# Mutating a nanobody against a ferric siderophore reductase domain protein

The target is a protein from Streptosporangiaceae that contains a ferric siderophore reductase C-terminal domain. Its binding site is largely helical, with contributions from neighbouring loops, and mixes aromatic, small and polar side chains.

Target sequence: MPVSPRVRELAAMGGYFAVEVGSLGDGWRPVDELIQDADLIASQVVHVAEQLGTKERRVAASILFQGLAARFLSPPVGLLVLHGVAGGFDPSRVHWRPVPHGPLPLRLEEWPLMPVRGDGAGLLYQAVVAGFLKPLAATVGRGVSIAPAILWGNAASALAGSVRALAQYQPQRTEAALTLGRELLAIGVLRGQGTFAARPFFVRRNCCLYYRVPGGGMCGDCVLRYRPARGRNE

Starting nanobody sequence: QVQLQESGGGLVQAGGSLRLSCAASGSIFSINRAGWYRQAPGKEREFVAAINSDGSTLYADSVKGRFTISRDNAKNTVYLQMNSLKPEDTAVYYCAVDKPFVAFIFYWGQGTQVTVSS

Predicted starting complex, target first:
């Protein structure tokens, strides 16, 4: 089937947005198999720890979760903000393939996108947070002692990254992206995890642990970076 | 660790051209997205252009048709060809490369000044 112009537009925004559409060949596996496989997730945590030069498994797990959250949130957020469409994005239909580095490749055999006529944030929350991220968080938690609030703060930071990228790349979509982001931050486990502001763009309530990575510094959203200036968080 | 080193900035008259280069350590360009951002005095850093590992590109509307981003993977280098420069293009230009595994966080260069005189 020909690739939709909307799907091509997403791919131009980078690897966290890009989803391939086409036949599933050798090496493509449902995301269900990834996010529910404790041994596979544990091996990915070890890989991330080695690549980042940290011995702390919970730091690596935090970063892995944030990266996967960004990967699963960005395509449907982008489509909703840019085109007002959603649908067909769930762990049994979305397939992944291993790569040495970079964002996880994702593919769907077909992507039956439909106009959204109402609660777009509610639809995305159910599709992504409930469908992908809650099972992934449970799997991560079985392998690594990490506070759930860190994981949900990381999901909020991943959402903020998608919104920021859309605002940077498509400034005319900034208010739509911020509106969706704020609506998602009012739902379920994302509620109270962070705030969009003028400066800085987004501040999360709790630490992502990134400052513990050698050479990493503080992330732009980190609560530790903004503690002395509490007015920005309140 | 990745280190980014920009070059090619300077003073140029309006209508002129400059070519920025950003040399990166390692082989990260073969699998990563690279880009250029700029920051004028008193303003926030803004997106200029990006190039993906598959060669596809994205440009800010303010520079479309005037700027061209490219990459040379053999040299681990990304370029920004800036034509038809305007005084409003005056800024410090930063090279950025996606960090592995950490979404929407970049390695940053130190920046190179571009000044466009009227």
């Amino acid at each position: 089937m020909p690739v939709s112009p909307r799907v091509r537009e997403l791919a131009a925004m980078g690897g966290y947005f890009a989803v391939e559409v086409g036949s599933l060949g050798d090496g493509w596996r449902p995301v269900d198999e990834l996010i529910q496989d404790a041994d596979l997730i544990a091996s990915q945590v070890v890989h991330v720890a080695e690549q980042l030069g940290t011995k702390e498994r919970r730091v690596a797990a935090s970063i892995l979760f944030q990266g996967l959250a960004a990967r699963f949130l960005s395509p449907p957020v982008g489509l909703l903000v840019l085109h007002g469409v959603a649908g067909g994005f769930d762990p049994s239909r979305v397939h992944w393939r291993p790569v040495p580095h970079g964002p996880l490749p994702l593919r769907l055999e077909e992507w039956p996108l439909m106009p959204v006529r109402g609660d777009g944030a509610g639809l995305l929350y159910q599709a992504v947070v409930a469908g992908f991220l809650k099972p992934l968080a449970a799997t991560v938690g079985r392998g690594v002692s990490i506070a759930p609030a860190i994981l949900w703060g990381n999901a909020a930071s991943a959402l903020a990254g998608s919104v920021r990228a859309l605002a940077q790349y498509q400034p005319q979509r900034t208010e739509a992206a911020l509106t969706l982001g704020r609506e998602l931050l009012a739902i379920g486990v994302l509620r109270g995890q962070g705030t969009f502001a003028a400066r800085p763009f987004f501040v999360r309530r709790n630490c992502c642990l990134y400052y513990r990575v050698p050479g990493g510094g503080m992330c732009g959203d980190c609560v530790l970076r903004y503690r002395p200036a509490r007015g920005r968080n309140e | 660790q990745v280190q980014l080193q920009e070059s090619g900035g300077g003073l140029v008259q309006a209508g002129g051209s400059l070519r920025l280069s950003c040399a990166a350590s390692g082989s990260i360009f073969s699998i990563n997205r690279a880009g250029w951002y700029r920051q004028a005095p008193g303003k926030e850093r803004e997106f200029v252009a990006a190039i993906n590992s598959d060669g596809s590109t994205l440009y800010a509307d303010s520079v479309k048709g005037r700027f061209t981003i490219s990459r040379d993977n053999a040299k681990n280098t990304v370029y920004l060809q800036m034509n038809s420069l305007k005084p409003e293009d005056t800024a410090v230009y930063y090279c950025a490369v996606d960090k592995p595994f950490v979404a929407f966080i970049f390695y940053w260069g130190q920046g190179t000044q571009v000044t466009v005189s009227s």

All structures and outcomes here are computed, and none is measured. Residues are numbered sequentially along each chain, not by an antibody scheme. Each step mutates the working design, the best nanobody up to that point, and is compared with it.

## Step 1: I31V and R33Y

Both mutations lie in CDR1. I31 has no stable contact, whereas R33 hydrogen-bonds to target Y169 and the backbone of A12 and M13, and rests against M13 and G14.

The modelled interaction gets much weaker, and the pair is dropped. The nanobody shifts, Y33 touches only target G14, and binder F104 loses target A165. V31 remains unengaged. Tyrosine probably cannot replace arginine's fan of hydrogen-bond donors.

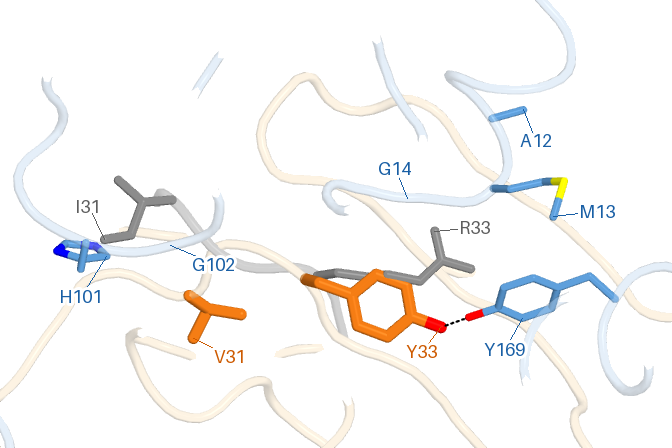
R33Y and I31V near target A12, M13, G14 and Y169, with old side chains gray, new ones orange and target residues blue. The close-ups each come from a single predicted structure, whose polar contacts are dashed; the text goes by what most predictions agree on, which may be fewer bonds.

## Step 2: K99N, V102R and F104G

In CDR3, K99 hydrogen-bonds to target Y210 and V102 leans on it. F104 nestles among target Y16, F17, A70, G161, S162 and A165.

This variant is far inferior by the score. It binds in a different modelled pose, with the backbones of N99 and R102 hydrogen-bonding to target Y16, while G104 only grazes G161, A165 and Q168. Removing the phenyl ring plausibly empties a pocket, although the accompanying mutations may contribute.

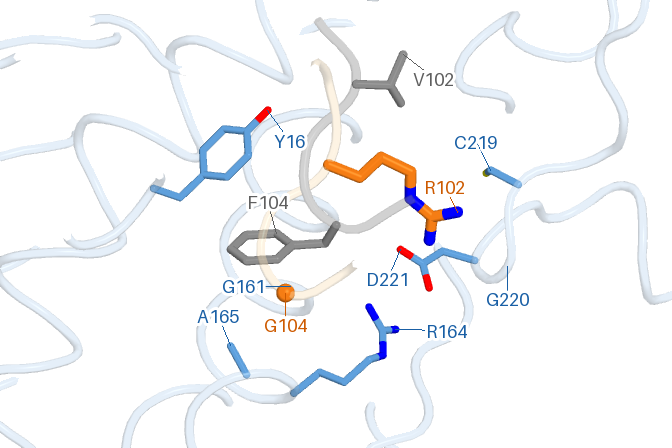
F104G and V102R with target Y16, G161, R164 and A165.

## Step 3: I31N, R33L and K99F

Alongside the idle I31, this step replaces R33, which bonds to target A12, M13 and Y169, and K99, which bonds to target Y210.

The mutations are predicted to impair binding severely, and no reliable pose emerges. Leucine and phenylalanine side chains cannot donate hydrogen bonds, which may explain the loss.

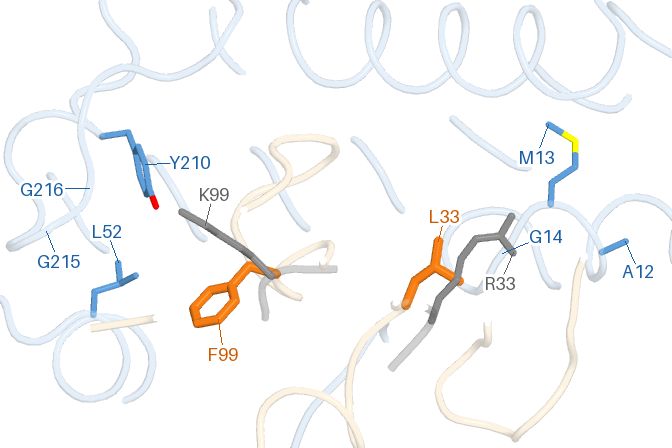
K99F and R33L with target A12, M13, G14 and Y210.

## Step 4: N32R, F101Y and F104M

N32 in CDR1 brushes target G102. In CDR3, F101 lies against target H47, V48 and Q51, and F104 occupies the pocket beside target Y16 and F17.

By the model, the variant is much less likely to bind. Its placement is too uncertain to assign contacts, and this step alone cannot separate the mutations.

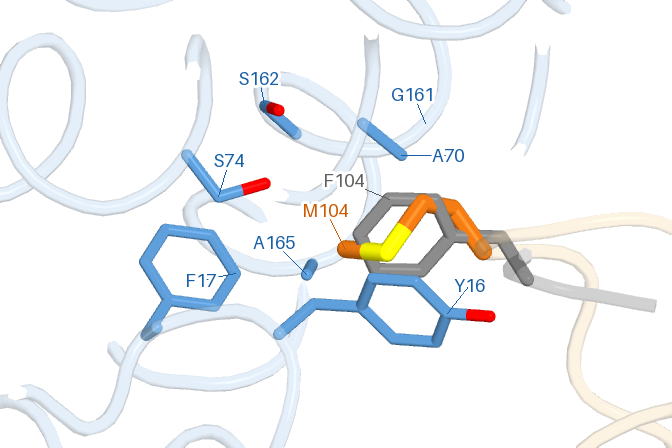
F104M among target Y16, F17, A70, G161, S162 and A165.

## Step 5: I31G, N52S and F104W

I31 has no regular partner, N52 in CDR2 hydrogen-bonds to the backbone of target A12, and F104 fills its pocket.

The modelled interface deteriorates sharply, leaving no dependable pose. Tryptophan may be too bulky for the pocket, and serine may be too short to reach the target backbone.

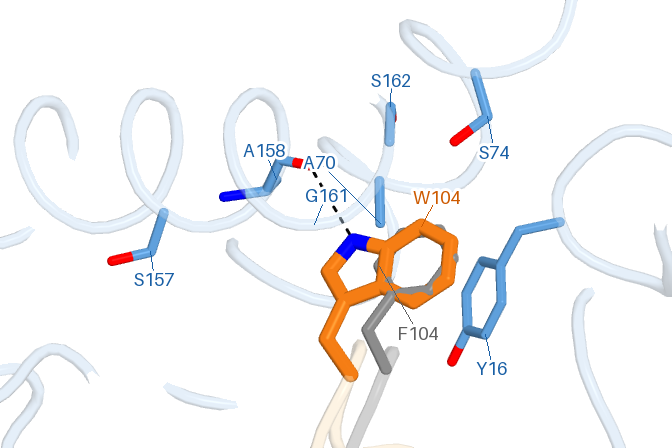
F104W with target Y16, A70, S74, G161 and S162.

## Step 6: I31E and F104L

A negative charge replaces the unengaged I31, and leucine replaces the ring lodged between target Y16, F17 and the helix carrying G161.

Predicted binding is greatly impaired, and the model cannot settle on a placement. Hydrophobicity alone may be insufficient at binder position 104, though an effect of the glutamate is not excluded.

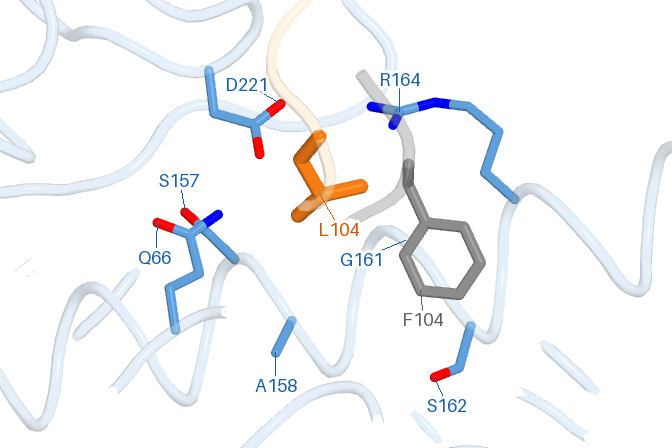
F104L with target Q66, A158, G161 and S162.

## Step 7: R33K and F101I

R33 bonds to target A12, M13 and Y169, while F101 covers target H47, V48 and Q51.

The result is far inferior by the score and lacks a trustworthy pose. Lysine keeps the charge but not arginine's flat, multi-donor head, and isoleucine branches close to the backbone. Either difference could matter.

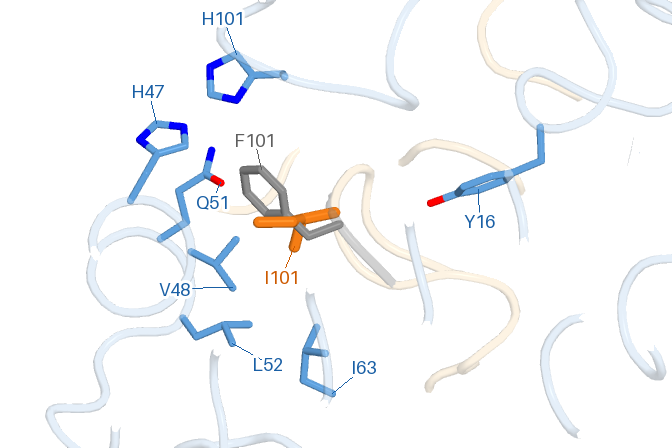
F101I with target H47, V48, Q51, L52 and I63.

## Step 8: L58F and F101N

L58 in CDR2 contacts target M13 and Y169, and F101 contacts target H47, V48 and Q51.

The modelled interaction gets far weaker, with no convincing arrangement of the chains. Small, polar asparagine may cover target V48 poorly, but its effect is not isolated. The starting sequence remains the working design.

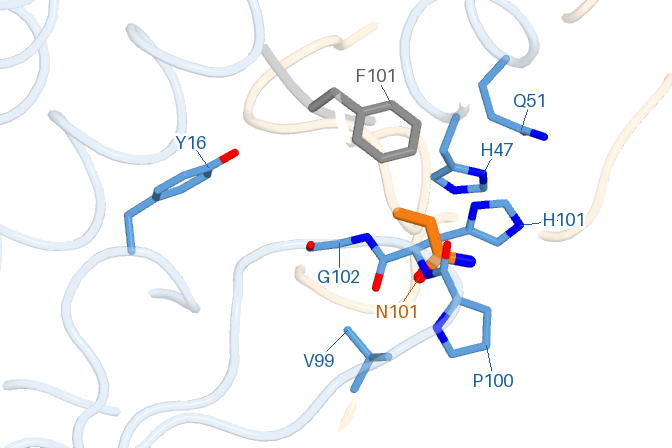
F101N, laid onto the earlier design's pose, with target H47, Q51 and H101.

## Step 9: N32R and F101Y

N32 only skims target G102, and F101 sits against target H47, V48 and Q51.

The modelled interface improves, and this variant becomes the working design. R32 packs against target H101. Binder Y101 keeps the earlier ring contacts and adds hydrogen bonds to target H47 and H101, and the backbone of framework R45 bonds to target Q168. These additions plausibly explain the gain.

Step 4 differs from this variant only by F104M, so that mutation accounts for its collapse. Flexible methionine apparently cannot stand in for the ring.

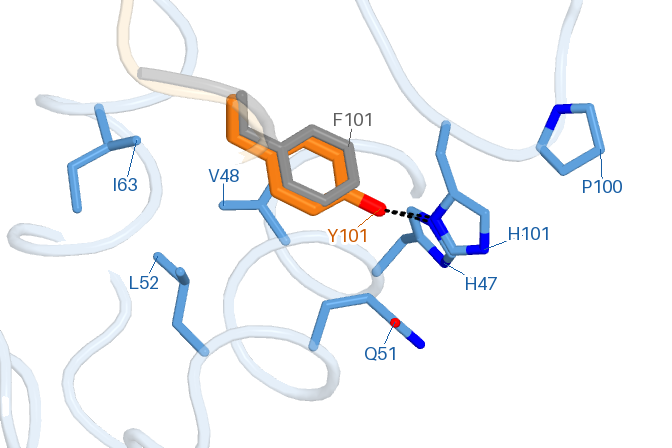
F101Y with target H47, V48, Q51 and H101.

## Step 10: A34V, K99R and Y101L

A34 in CDR1 has no lasting target contact. K99 now bonds to target Y210 and the G216 backbone, while Y101 bonds to target H47 and H101 and packs against H47, V48 and Q51.

The model rates this variant much less likely to bind and offers no secure pose, so it is discarded. There are no contacts to show which mutation is responsible.

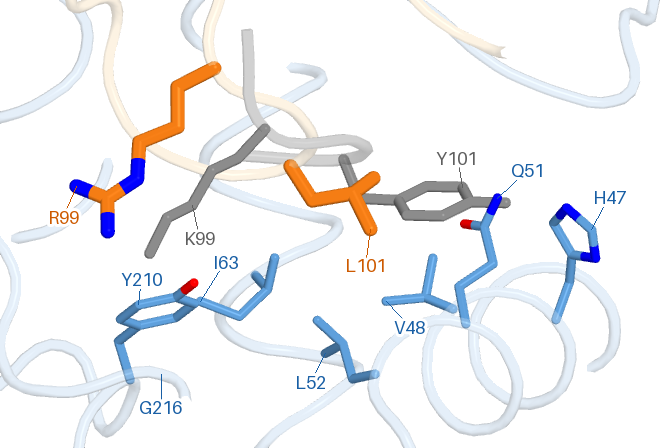
Y101L and K99R with target H47, V48, Q51, Y210 and G216.

## Step 11: L58F and F106K

L58 rests on target M13 and Y169, whereas F106 in CDR3 has no consistent partner.

The pair is predicted to improve binding and joins the working design. F58 lies against target A11 and A12, and K106 stays unengaged. Binder R33 now bonds to the backbone of target A11 and A12, giving up its bonds to M13 and Y169. Binder I31 takes over from R32 against target H101.

The flat ring may suit the small alanines, although F106K could also contribute. Its acceptance here points toward F101N as the problem in step 8.

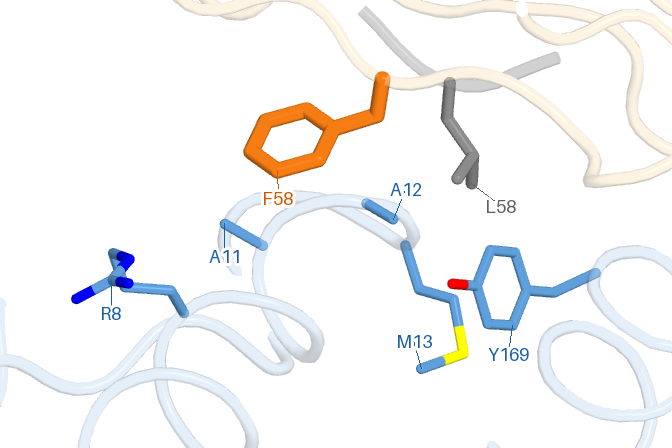
L58F with target A11, A12, M13 and Y169.

## Step 12: F58L, K99R and Y101F

Two reversions accompany K99R. Beforehand, F58 touches target A11 and A12, K99 bonds to target Y210, and Y101 bonds to target H47 and contacts Q51.

The modelled interface deteriorates markedly, and the variant is set aside. L58 contacts target A12, M13 and Y169, F101 returns to H47, V48 and Q51, and R99 both bonds to and packs against Y210. Binder R33 and N52 lose their bonds to target A11, bonding instead to Y169 and A12 respectively, and framework F47 loses a backbone bond to target Q168. Undoing earlier changes may be costly, but K99R, shared with step 10, is also suspect.

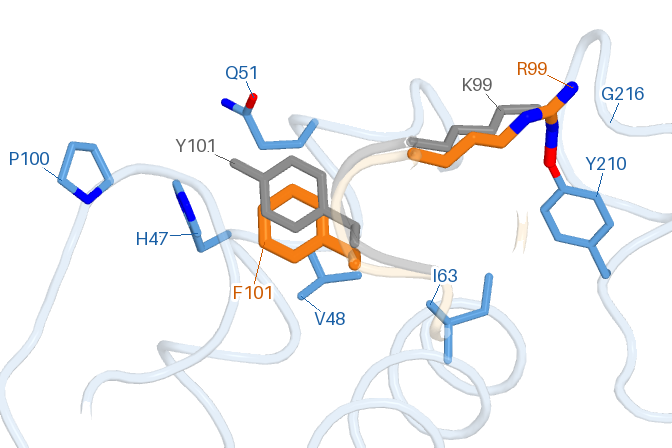
Y101F and K99R with target H47, V48, Q51 and Y210.

## Step 13: S56I, Y101L and I105G

S56 in CDR2 has no steady partner. Y101 bonds to target H47 and touches Q51, and I105 in CDR3 packs against target Y210.

The modelled interaction gets stronger, and all three mutations are carried forward. L101 contacts target V48, Q51 and L52, while I56 and G105 make no persistent contact. Binder A103 gains packing against target Q66. Binder K99 loses its bond to target Y210, N52 its bond to A11, and R33 its packing on M13.

Leucine plausibly suits the nonpolar V48 and L52, and glycine may let the loop adjust, but neither is isolated. Y101L also appears in step 10, so its effect depends on context or is outweighed there.

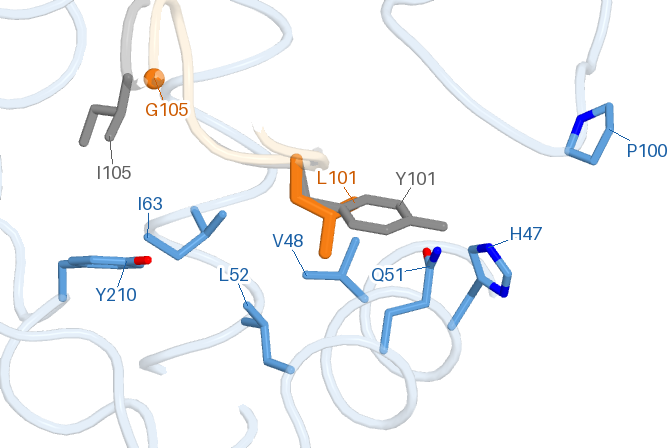
Y101L and I105G with target V48, Q51, L52 and Y210.

## Step 14: V102I, A103L and F104Y

Three adjacent CDR3 residues grow. V102 touches target Y210, A103 touches target Y16 and Q66, and F104 sits in the pocket beside Y16 and F17.

By the score the variant is far inferior, and no credible pose is found. The added bulk may crowd a close-fitting loop, or the tyrosine hydroxyl may be buried without a partner.

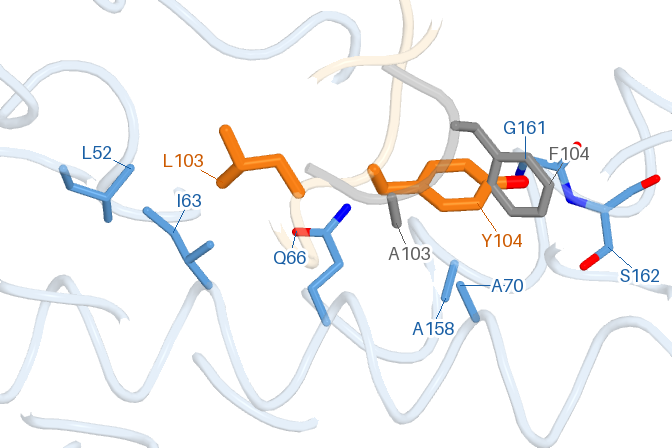
F104Y and A103L with target I63, Q66, A70, G161 and S162.

## The final design

The best design is that of step 13, carrying N32R, S56I, L58F, F101L, I105G and F106K. It is far superior to the start by the score, and its interface is predicted with confidence.

Final nanobody sequence: QVQLQESGGGLVQAGGSLRLSCAASGSIFSIRRAGWYRQAPGKEREFVAAINSDGITFYADSVKGRFTISRDNAKNTVYLQMNSLKPEDTAVYYCAVDKPLVAFGKYWGQGTQVTVSS

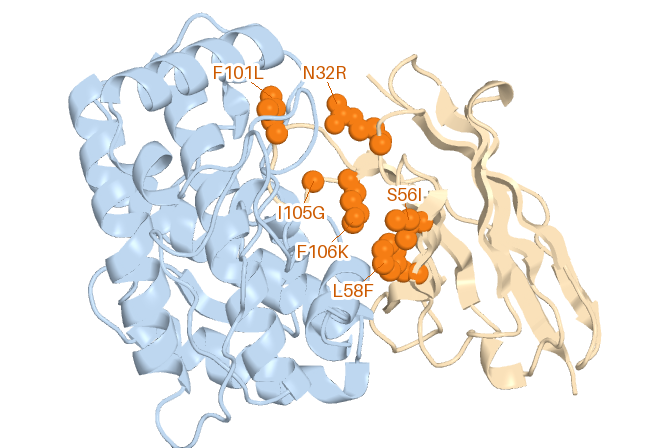
The final complex, with the target pale blue, the nanobody pale orange and side chains that differ from the start as orange spheres.

## What the target wants from a binder

The predictions favor phenylalanine at binder position 104, in the pocket formed by target Y16, F17, A70, G161, S162 and A165. Every variant replacing it fares much worse, although only methionine is isolated. Beside it, compact V102 and A103 fit against target Y210, Y16 and Q66.

Position 101 appears to need a sizeable, mostly nonpolar side chain near target V48 and Q51. Tyrosine and leucine each feature in improved designs, depending on their companions. Arginine is favored at position 33, bonding to the backbone around target A12, with phenylalanine at 58 covering A11 and A12. Binder I31 meets target H101, while framework Y37, E44 and F47 extend the interface to target Q168, Y169 and P200.

The predictions argue against replacing F104 or R33 and against enlarging residues 102–104 together. They also counsel caution with isoleucine or asparagine at 101 and with any change to K99, although those mutations are only seen in combination with others.